# Fitting a minibinder to a Rickettsieae toxin

A surface that mixes aromatic rings with charged side chains asks a binder to do two things at once: cover the greasy groups and leave the charges with water or a partner. That was the problem posed by a mostly helical site on this target, the toxin of a Rickettsieae toxin-antitoxin system.

Target sequence: MVNSKPFISDCSITISWFFYDERDKYSDFTLDYCYKFRVIVPPLWKLEVTNVILIAEKRARIKSVEVIKIIDFLNSPPLNISNFNFSIHEIIQTARANNLTAYDTIYLLTAMHEGLPMATNDKALIKACHNNSMPLLYSELA

Starting minibinder, 91 residues: GLTAEDFQRVVDEALARGASRAELRDALVANMREHGVSEENAEELARLIDEQPETGFSKKGEDFMLFFLTLKFAHEKGIISEEEYERWAAR

The predicted pose of the binder on its target:
């Protein structure tokens, strides 16, 4: 049996798969990767993605049928929710050490405890991953 | 038997040539027929793809959703084995 090699994703990467005005080469690469490997997100992600979808619908950037399609995809393989929880103290200490918001810190901690690479375009998260020797899901674009 | 990689190859080839949804549907159905899938199942897949709503999603995202739809259909109809589906889902 071949072992899985999933990645941890932040909310913006997952959203970029559907909103073509937020696509870039990196987000396209992460979607291509999902044909073969799972994406794992922290429980916080559910709230963040829900908020983005509700705002987009209120602003008439998507229709109700599109909301249903996005929800169906995001509730299915390849996307999974991480089971790790973190204490307030661990979140504060990690946020301070890495100059991150609490929300970004949850993504970093999830990647650390899952032992998996992170996919993100957020500069603060990228810097934090480097400082902690955490791998980033790397595109081999020239 | 048919694998998830067979469907991915069809999607990749269709995307490379700029295929429409209808052209991708035809390619996916043709791939099933080439692997001995019944005409009833092939026609049901075609109808299921045609029934998908029009969206403003990116082409790449739309194609992935159709790939996923096809894989689920193949699993539900026994066209791909439970073992093959679980192999893909666990990756």
């Amino acid at each position: 049996m071949v072992n899985s090699k999933p990645f941890i994703s932040d909310c913006s990467i997952t959203i970029s798969w559907f909103f073509y005005d937020e696509r870039d080469k990196y987000s396209d690469f992460t979607l291509d990767y999902c044909y073969k490997f799972r994406v794992i997100v922290p429980p916080l992600w559910k709230l963040e993605v829900t908020n983005v979808i509700l705002i987009a619908e209120k602003r008439a950037r998507i229709k109700s049928v599109e909301v249903i399609k996005i929800i169906d995809f995001l509730n299915s393989p390849p996307l999974n929710i991480s089971n790790f929880n973190f204490s307030i103290h661990e979140i504060i200490q990690t946020a301070r050490a890495n100059n991150l918001t609490a929300y970004d810190t949850i993504y970093l901690l999830t990647a650390m405890h899952e032992g998996l690479p992170m996919a993100t375009n957020d500069k603060a998260l990228i810097k934090a991953c480097h400082n902690n020797s955490m791998p980033l899901l790397y595109s081999e674009l020239a | 038997g048919l694998t998830a990689e067979d469907f991915q190859r069809v999607v990749d080839e269709a995307l490379a040539r700029g295929a429409s949804r209808a052209e991708l549907r035809d390619a996916l159905v043709a791939n099933m027929r080439e692997h001995g899938v019944s005409e009833e199942n092939a026609e049901e897949l075609a109808r299921l793809i045609d029934e998908q709503p029009e969206t403003g999603f990116s082409k790449k995202g739309e194609d992935f959703m159709l790939f996923f739809l096809t894989l689920k259909f193949a699993h539900e109809k026994g066209i791909i084995s439970e073992e093959e589906y679980e192999r893909w889902a666990a990756r």

All structures and binding effects here were computed, not measured.

In the starting model, the binder's fourth helix laid F64, M65, F67 and F68 across the site, while its K60 paired with target D32. The preceding loop set F57 against target F18, E66, K69 and I70, and the binder's first helix and tail met the target around Y35 and K36. A script chose the mutations, applying each step to the incumbent, the best design up to that point.

## Step 1: F57Y

In the model, F57Y rendered the binder less sticky toward the target. Binder F57 had nestled among target F18, E66, K69 and I70, whereas the tyrosine variant could not be placed reliably. Tyrosine adds only a hydroxyl, so the likely trouble was extra length or a polar group buried without a partner. The starting design stayed.

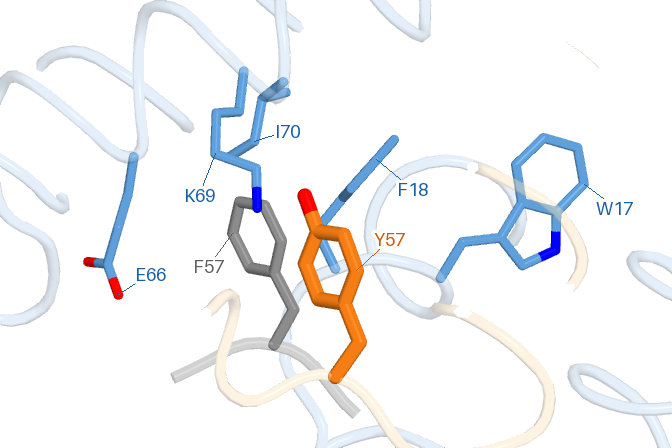
F57Y near target F18, E66, K69 and I70, with the old side chain in gray, the new one in orange and target residues in blue. Each close-up shows one of several predicted models, with close polar atoms joined by dashes; the text counts only contacts that most of the models share.

## Step 2: K60R+W88A+A90E

What K60R+W88A+A90E produced was weaker predicted binding, and it was dropped. Binder K60 had formed a salt bridge with target D32, W88 had rested on target P77 and hydrogen-bonded to the Y35 backbone, and the A90 backbone had bonded to target R38. Losing the large tryptophan ring was a plausible cost, but no dependable pose emerged and the mutations were not separated.

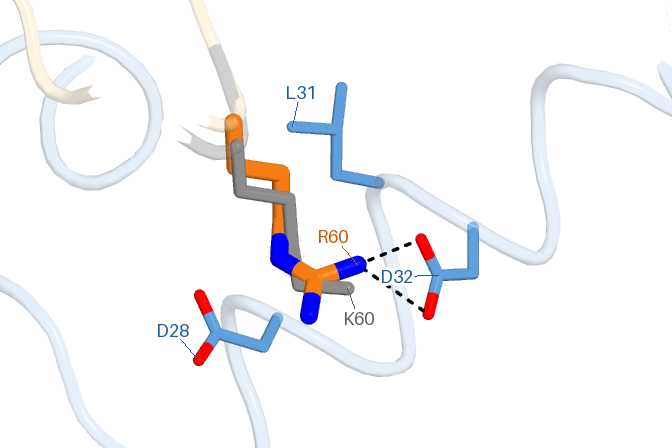
K60R beside target D28, L31 and D32.

## Step 3: Q8E+F64Y+A90R

Think of Q8E+F64Y+A90R as a predicted downgrade to binding. Binder F64 had occupied a hydrophobic patch formed by target L31, C34, Y35, F73 and P78, where a hydroxyl may have been unwelcome. The step also changed Q8, which lay against target Y35 and K36, and A90 in the tail. With the variant's placement uncertain, the cause stayed open, and the incumbent held.

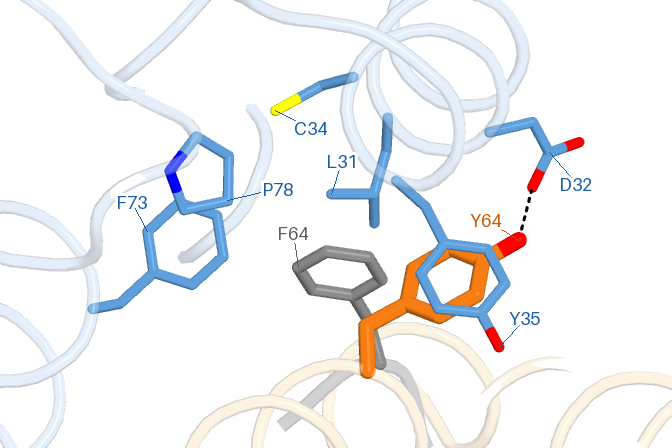
F64Y among target L31, C34, Y35, F73 and P78.

## Step 4: K60N+F64W

The K60N+F64W variant, set against the incumbent, was a weaker binder in the calculation and was discarded. It gave no trustworthy geometry, though chemistry suggested two costs on the binder's fourth helix. Short, neutral asparagine could not reproduce the salt bridge to target D32, and tryptophan may have been too bulky for the patch around target L31 and F73.

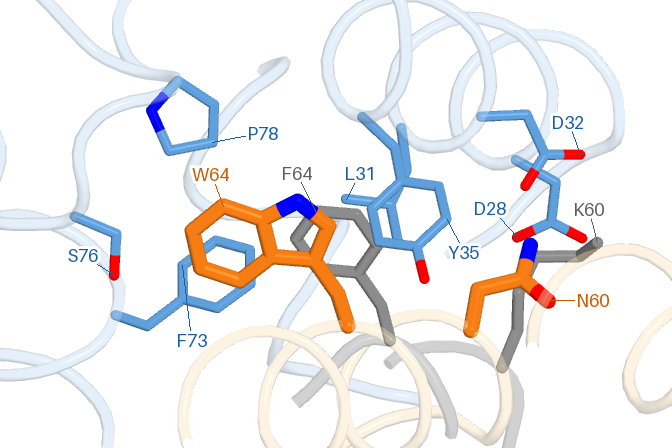
F64W and K60N with target D28, L31, D32, Y35 and F73.

## Step 5: K60S+A89S+R91G

The binder was altered by K60S+A89S+R91G, and its predicted grip was thereby loosened. Serine removed the charge facing target D32, while glycine removed the tail side chain that had lain along target K36 and F37. Binder A89 had only grazed target R38. Either larger loss could have mattered, but the complex was too uncertain to tell, and none of these mutations was kept.

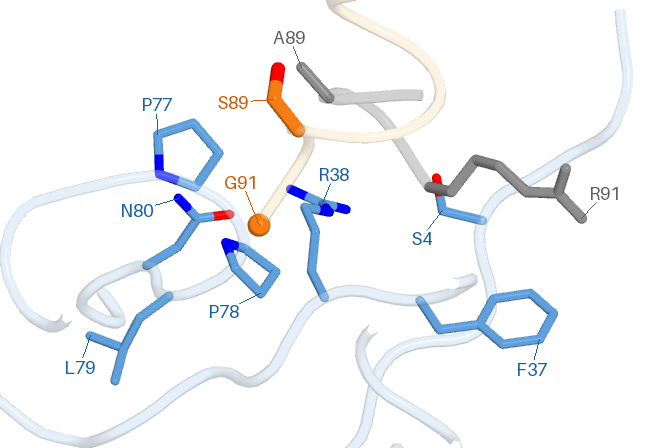
R91G and A89S, overlaid on the earlier design's pose, near target F37, R38 and P77.

## Step 6: F68L

After F68L, the binder was predicted to bind tighter. On the binder's fourth helix, F68 had leaned on target S76 and P77. Leucine instead met F73 and P78, joining the patch already used by binder F64, so the smaller, branched side chain probably fitted this surface better. Elsewhere, binder K72 gained a hydrogen bond to target S76, and R91 lost its backbone bond to target R38. F68L was carried forward.

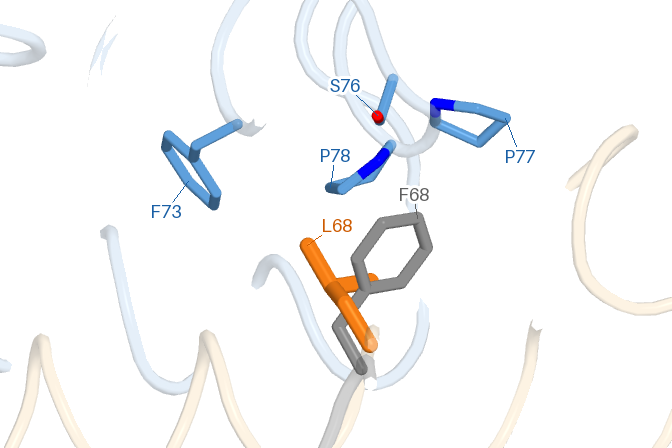
F68L beside target F73, S76, P77 and P78.

## Step 7: A89D

A89D left the modelled binder about as sticky as the new incumbent, which stayed in place. Binder A89 had by now settled against target P77. Aspartate only brushed P77 and R38, forming no salt bridge with that arginine, and the bond from binder K72 to target S76 disappeared. A nearby opposite charge did not guarantee a useful pair.

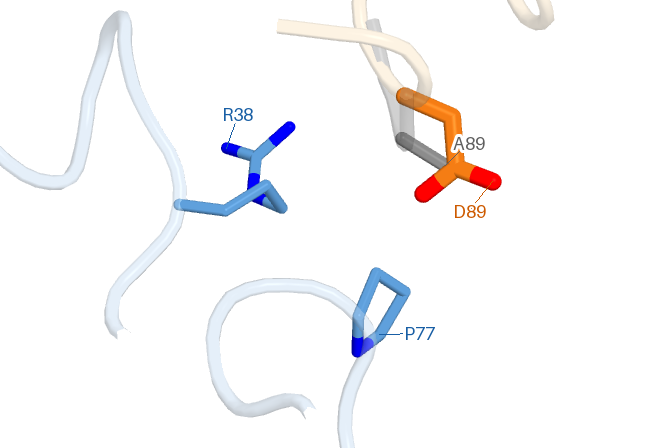
A89D near target R38 and P77.

## Step 8: T55S+D63F+A89L

What T55S+D63F+A89L produced was much weaker computed binding, and it was rejected. Binder T55 had contacted target E66 and K69, D63 had skimmed target Y35, and A89 had touched target P77. Trimming the threonine while adding greasy groups at the rim may have been a poor trade, but without a reliable pose these modest contacts did not explain so large a drop.

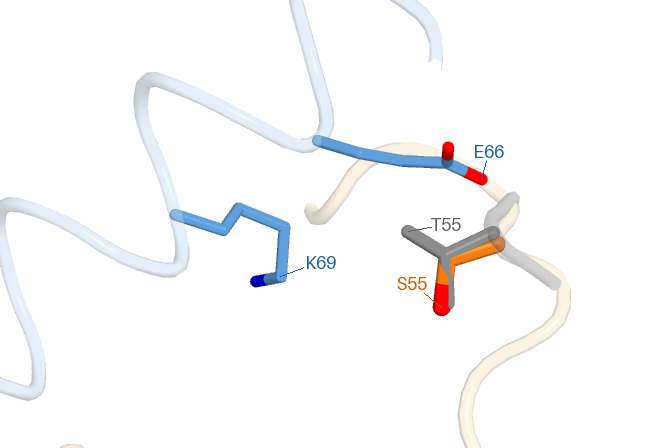
T55S, overlaid on the earlier design's pose, with target E66 and K69.

## Step 9: F64H+F67Y+L68F

F64H+F67Y+L68F amounted to a large downgrade in predicted binding. On the binder's fourth helix, it put polar histidine at the position facing target L31 and F73, added a hydroxyl to the ring beside target Y35, and undid step 6. The variant found no convincing placement and was set aside. The reversal probably hurt, and histidine may have compounded it.

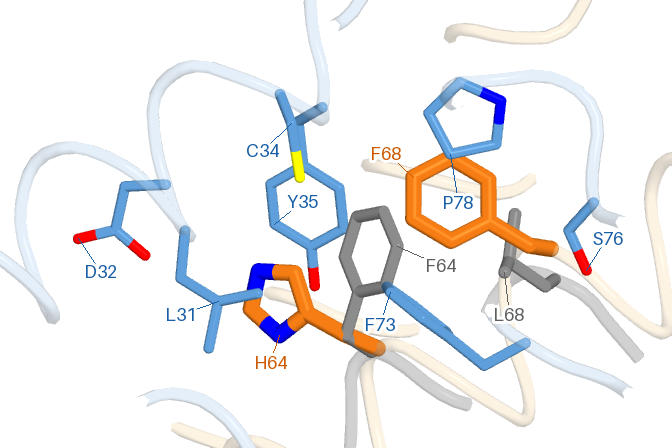
F64H and L68F with target L31, Y35, F73, S76 and P78.

## Step 10: Q8R+T55G

Compared with the incumbent, Q8R+T55G was a weaker binder in the model. Binder R8 still lay on target Y35 but brought its positive charge close to K36. Glycine gave up most of the threonine's contact with target E66 and K69, and may have made the loop floppier. Binder Q52 lost its hydrogen bond to target K69, although P53 and R91 gained backbone bonds to target K69 and R38, respectively. The pair was not kept.

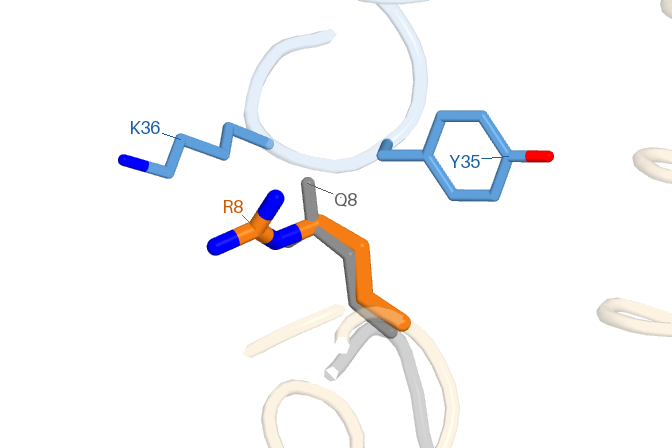
Q8R beside target Y35 and K36.

## Step 11: Q52F+F57Y+F67V

The binder received Q52F+F57Y+F67V, and its computed grip loosened sharply, leaving the incumbent unchanged. Phenylalanine could not supply the hydrogen bond from binder Q52 to target K69, valine offered target Y35 less surface than a ring, and F57Y had already lost on its own. All three were plausible contributors, though no secure pose was available to check.

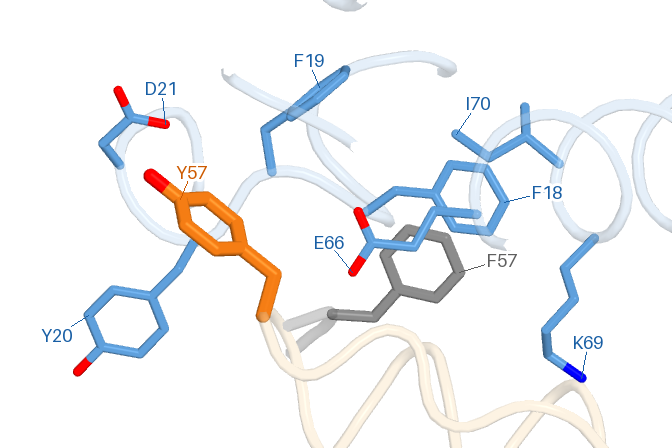
F57Y, overlaid on the earlier design's pose, near target F18, Y20, E66, K69 and I70.

## Step 12: G56W+A89E

After G56W+A89E, the binder was expected to bind far more loosely, and both mutations were dropped. The backbone of binder G56 had hydrogen-bonded to target E66. Glycine permits close approaches and unusual turns that tryptophan often cannot. Since a similar acid at binder position 89 had been neutral, G56W was the likelier cause, though it was not tested alone and the variant's position was unresolved.

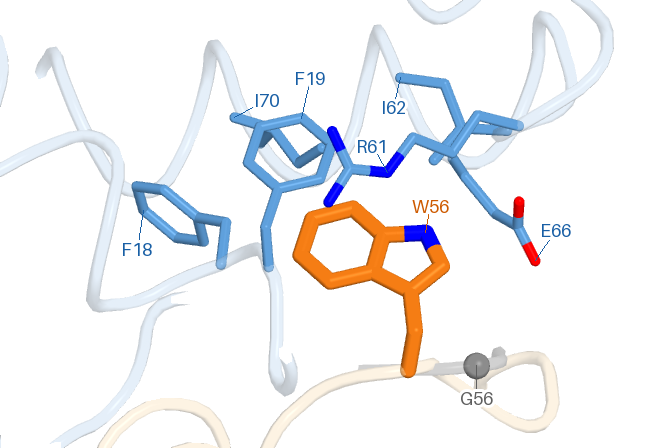
G56W near target F18, F19, R61, I62, E66 and I70.

## Step 13: Q8R+F67E+W88T

In the prediction, Q8R+F67E+W88T made the binder far less sticky. All three original residues had contacted target Y35: Q8 and F67 by packing, and W88 through a hydrogen bond to its backbone. W88 had also covered target P77 and P78. The variant had no well-defined pose and was discarded, but removing two aromatic rings probably stripped away useful hydrophobic contact.

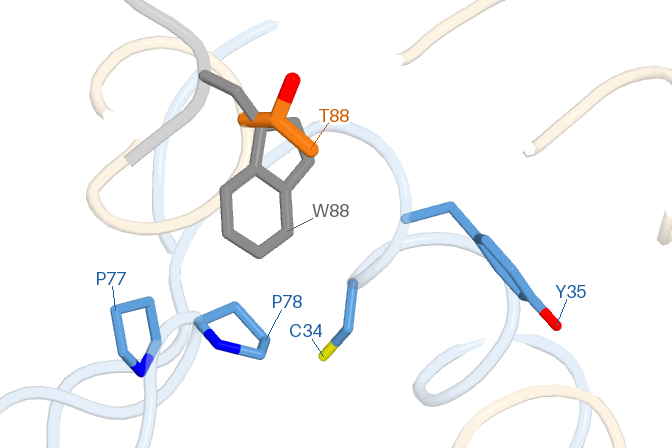
W88T, overlaid on the earlier design's pose, with target C34, Y35, P77 and P78.

## Step 14: E54D

What E54D produced was essentially unaltered predicted binding. This binder loop residue went from grazing target K63 to grazing target V65. Binder F64 and A90 gained backbone hydrogen bonds to target Y35 and R38, while S58 lost its bond to target W17. Shortening an acid at the fringe seemed to matter little, and the incumbent kept E54.

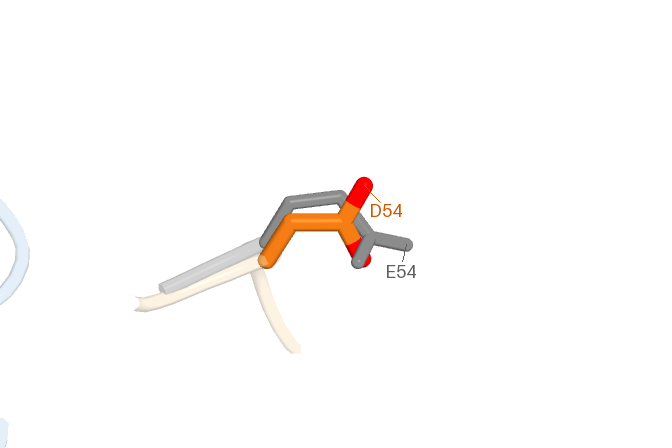
E54D, with no target residue close enough to be drawn.

## Step 15: G61L+A90Y

Think of G61L+A90Y as a large upgrade to predicted binding. Binder G61, in the fourth helix, had scarcely reached target W17 and L31, whereas leucine pressed against F18, L31 and F73. It probably filled a hydrophobic gap, and leucine also favors helices more than glycine does. Binder Y90, like the alanine before it, hardly met target R38, so the contacts pointed toward G61L, although no variant isolated it.

Binder Q8 gained a hydrogen bond to the target Y35 backbone as W88 lost its own, and S58 switched its bond from target W17 to R23. Binder K60 added packing against target D32, while K72 let go of target S76. Both mutations entered the incumbent alongside F68L.

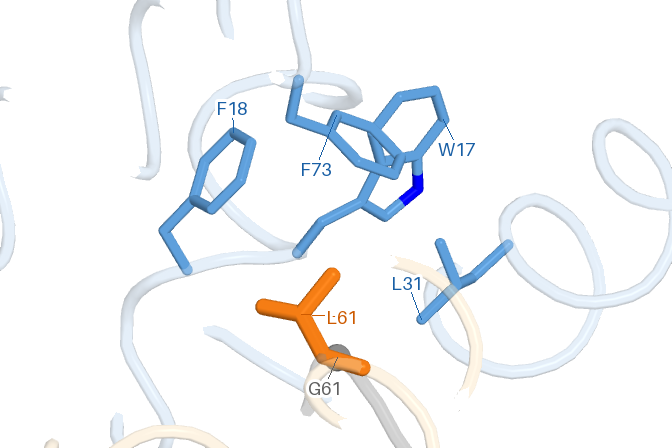
G61L with target W17, F18, L31 and F73.

## Step 16: D12E+K60R+F67Y

The D12E+K60R+F67Y variant, set against that incumbent, was a stronger predicted binder and replaced it. Binder R60 kept the lysine's salt bridges to target D28 and D32 and added packing on D28, despite approaching the positive target R23. Binder Y67 stayed on target Y35, while E12, in the first helix, gave up the aspartate's salt bridge to target K36.

Binder Q8 and S58 traded hydrogen bonds for packing, and F57 lost contact with target F18. Arginine's broad charged group may have suited the paired acids, but these mixed changes did not clearly explain the gain.

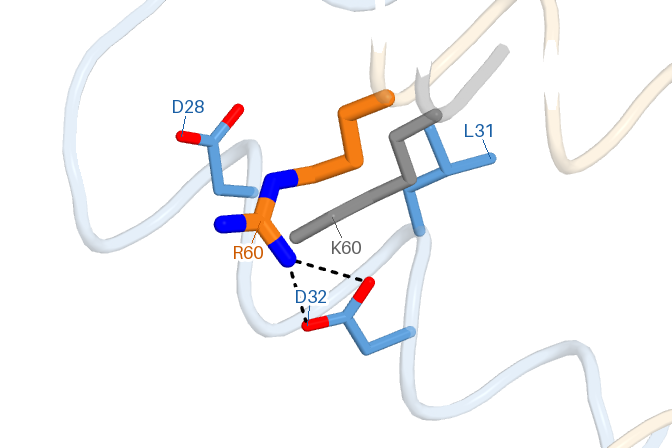
K60R with target D28, L31 and D32.

## Step 17: Q8R

The binder was altered by Q8R alone, and its modelled grip stayed about as it was. Like glutamine, arginine lay against target Y35 and K36, now with like charges close together. The incumbent kept Q8. This tolerance suggested that the accompanying mutations drove the losses in steps 10 and 13, although those began from an earlier design.

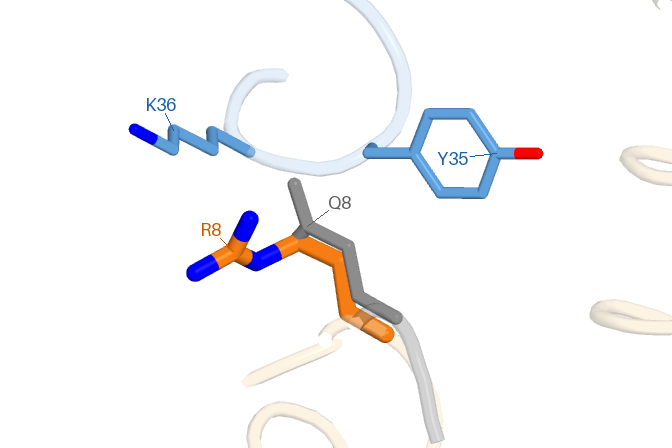
Q8R next to target Y35 and K36.

## Step 18: Y85L+A89L

After Y85L+A89L, the binder was predicted to bind more loosely, so the incumbent stood. Position 85, in the binder's fifth helix, only skimmed target P77 either way. Binder L89 gained contact with P77 and a backbone hydrogen bond to target R38, and F64 gained one to target Y35, but W88 came off P77. Leucine may have displaced a better partner, or losing Y85 may have unsettled the binder's own packing.

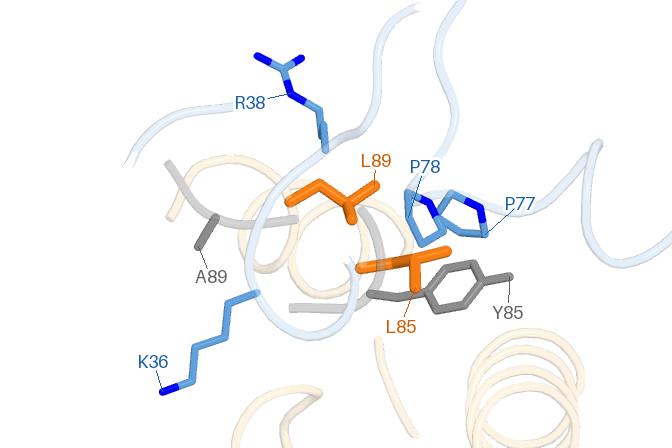
A89L and Y85L near target K36, R38, P77 and P78.

## The resulting design: D12E+K60R+G61L+F67Y+F68L+A90Y

The best design came from step 16 and included the mutations of steps 6 and 15. Its predicted binding was far better than that of the start, and its interface was modelled with confidence.

Final sequence: GLTAEDFQRVVEEALARGASRAELRDALVANMREHGVSEENAEELARLIDEQPETGFSKRLEDFMLYLLTLKFAHEKGIISEEEYERWAYR

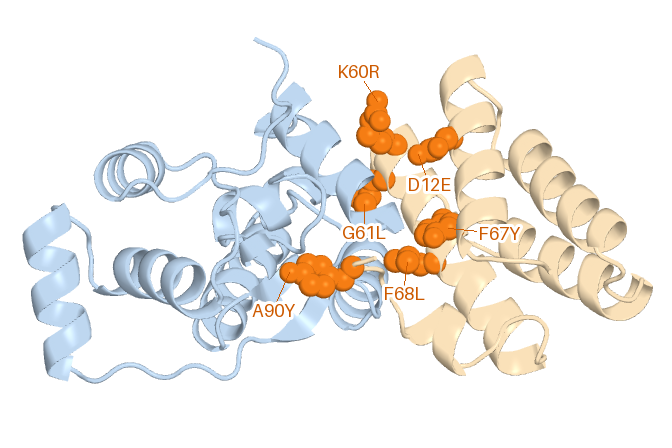
The final complex, with the target in pale blue, the binder in pale orange and side chains that differ from the start as orange spheres.

## What this target wants from a binder

The predictions favored a hydrophobic helix face, with binder L61, F64, M65 and L68 covering target F18, L31, Y35, F73 and P78. Leucine over phenylalanine at 68 was the only gain traced to a single mutation, while leucine at 61 belonged to the largest gain. Every variant with a larger or more polar ring at 64 lost, though each carried other mutations.

Around that core, the favored designs had a positive side chain at binder position 60 for target D28 and D32, an aromatic ring at 67 for target Y35, and W88 for target P77 and P78. They also kept binder Q52, T55, G56 and F57 along the target helix bearing E66, K69 and I70.

The predictions argued against a hydroxyl on binder F57 and, less directly, against bulk at 56, trimming T55, neutralizing 60 or removing the rings at 67 and 88. Single polar or charged swaps at the binder's rim positions 8, 54 and 89 made little difference. Overall, the models favored close hydrophobic fit at the center, with the neighboring loop and the salt bridges at position 60 preserved.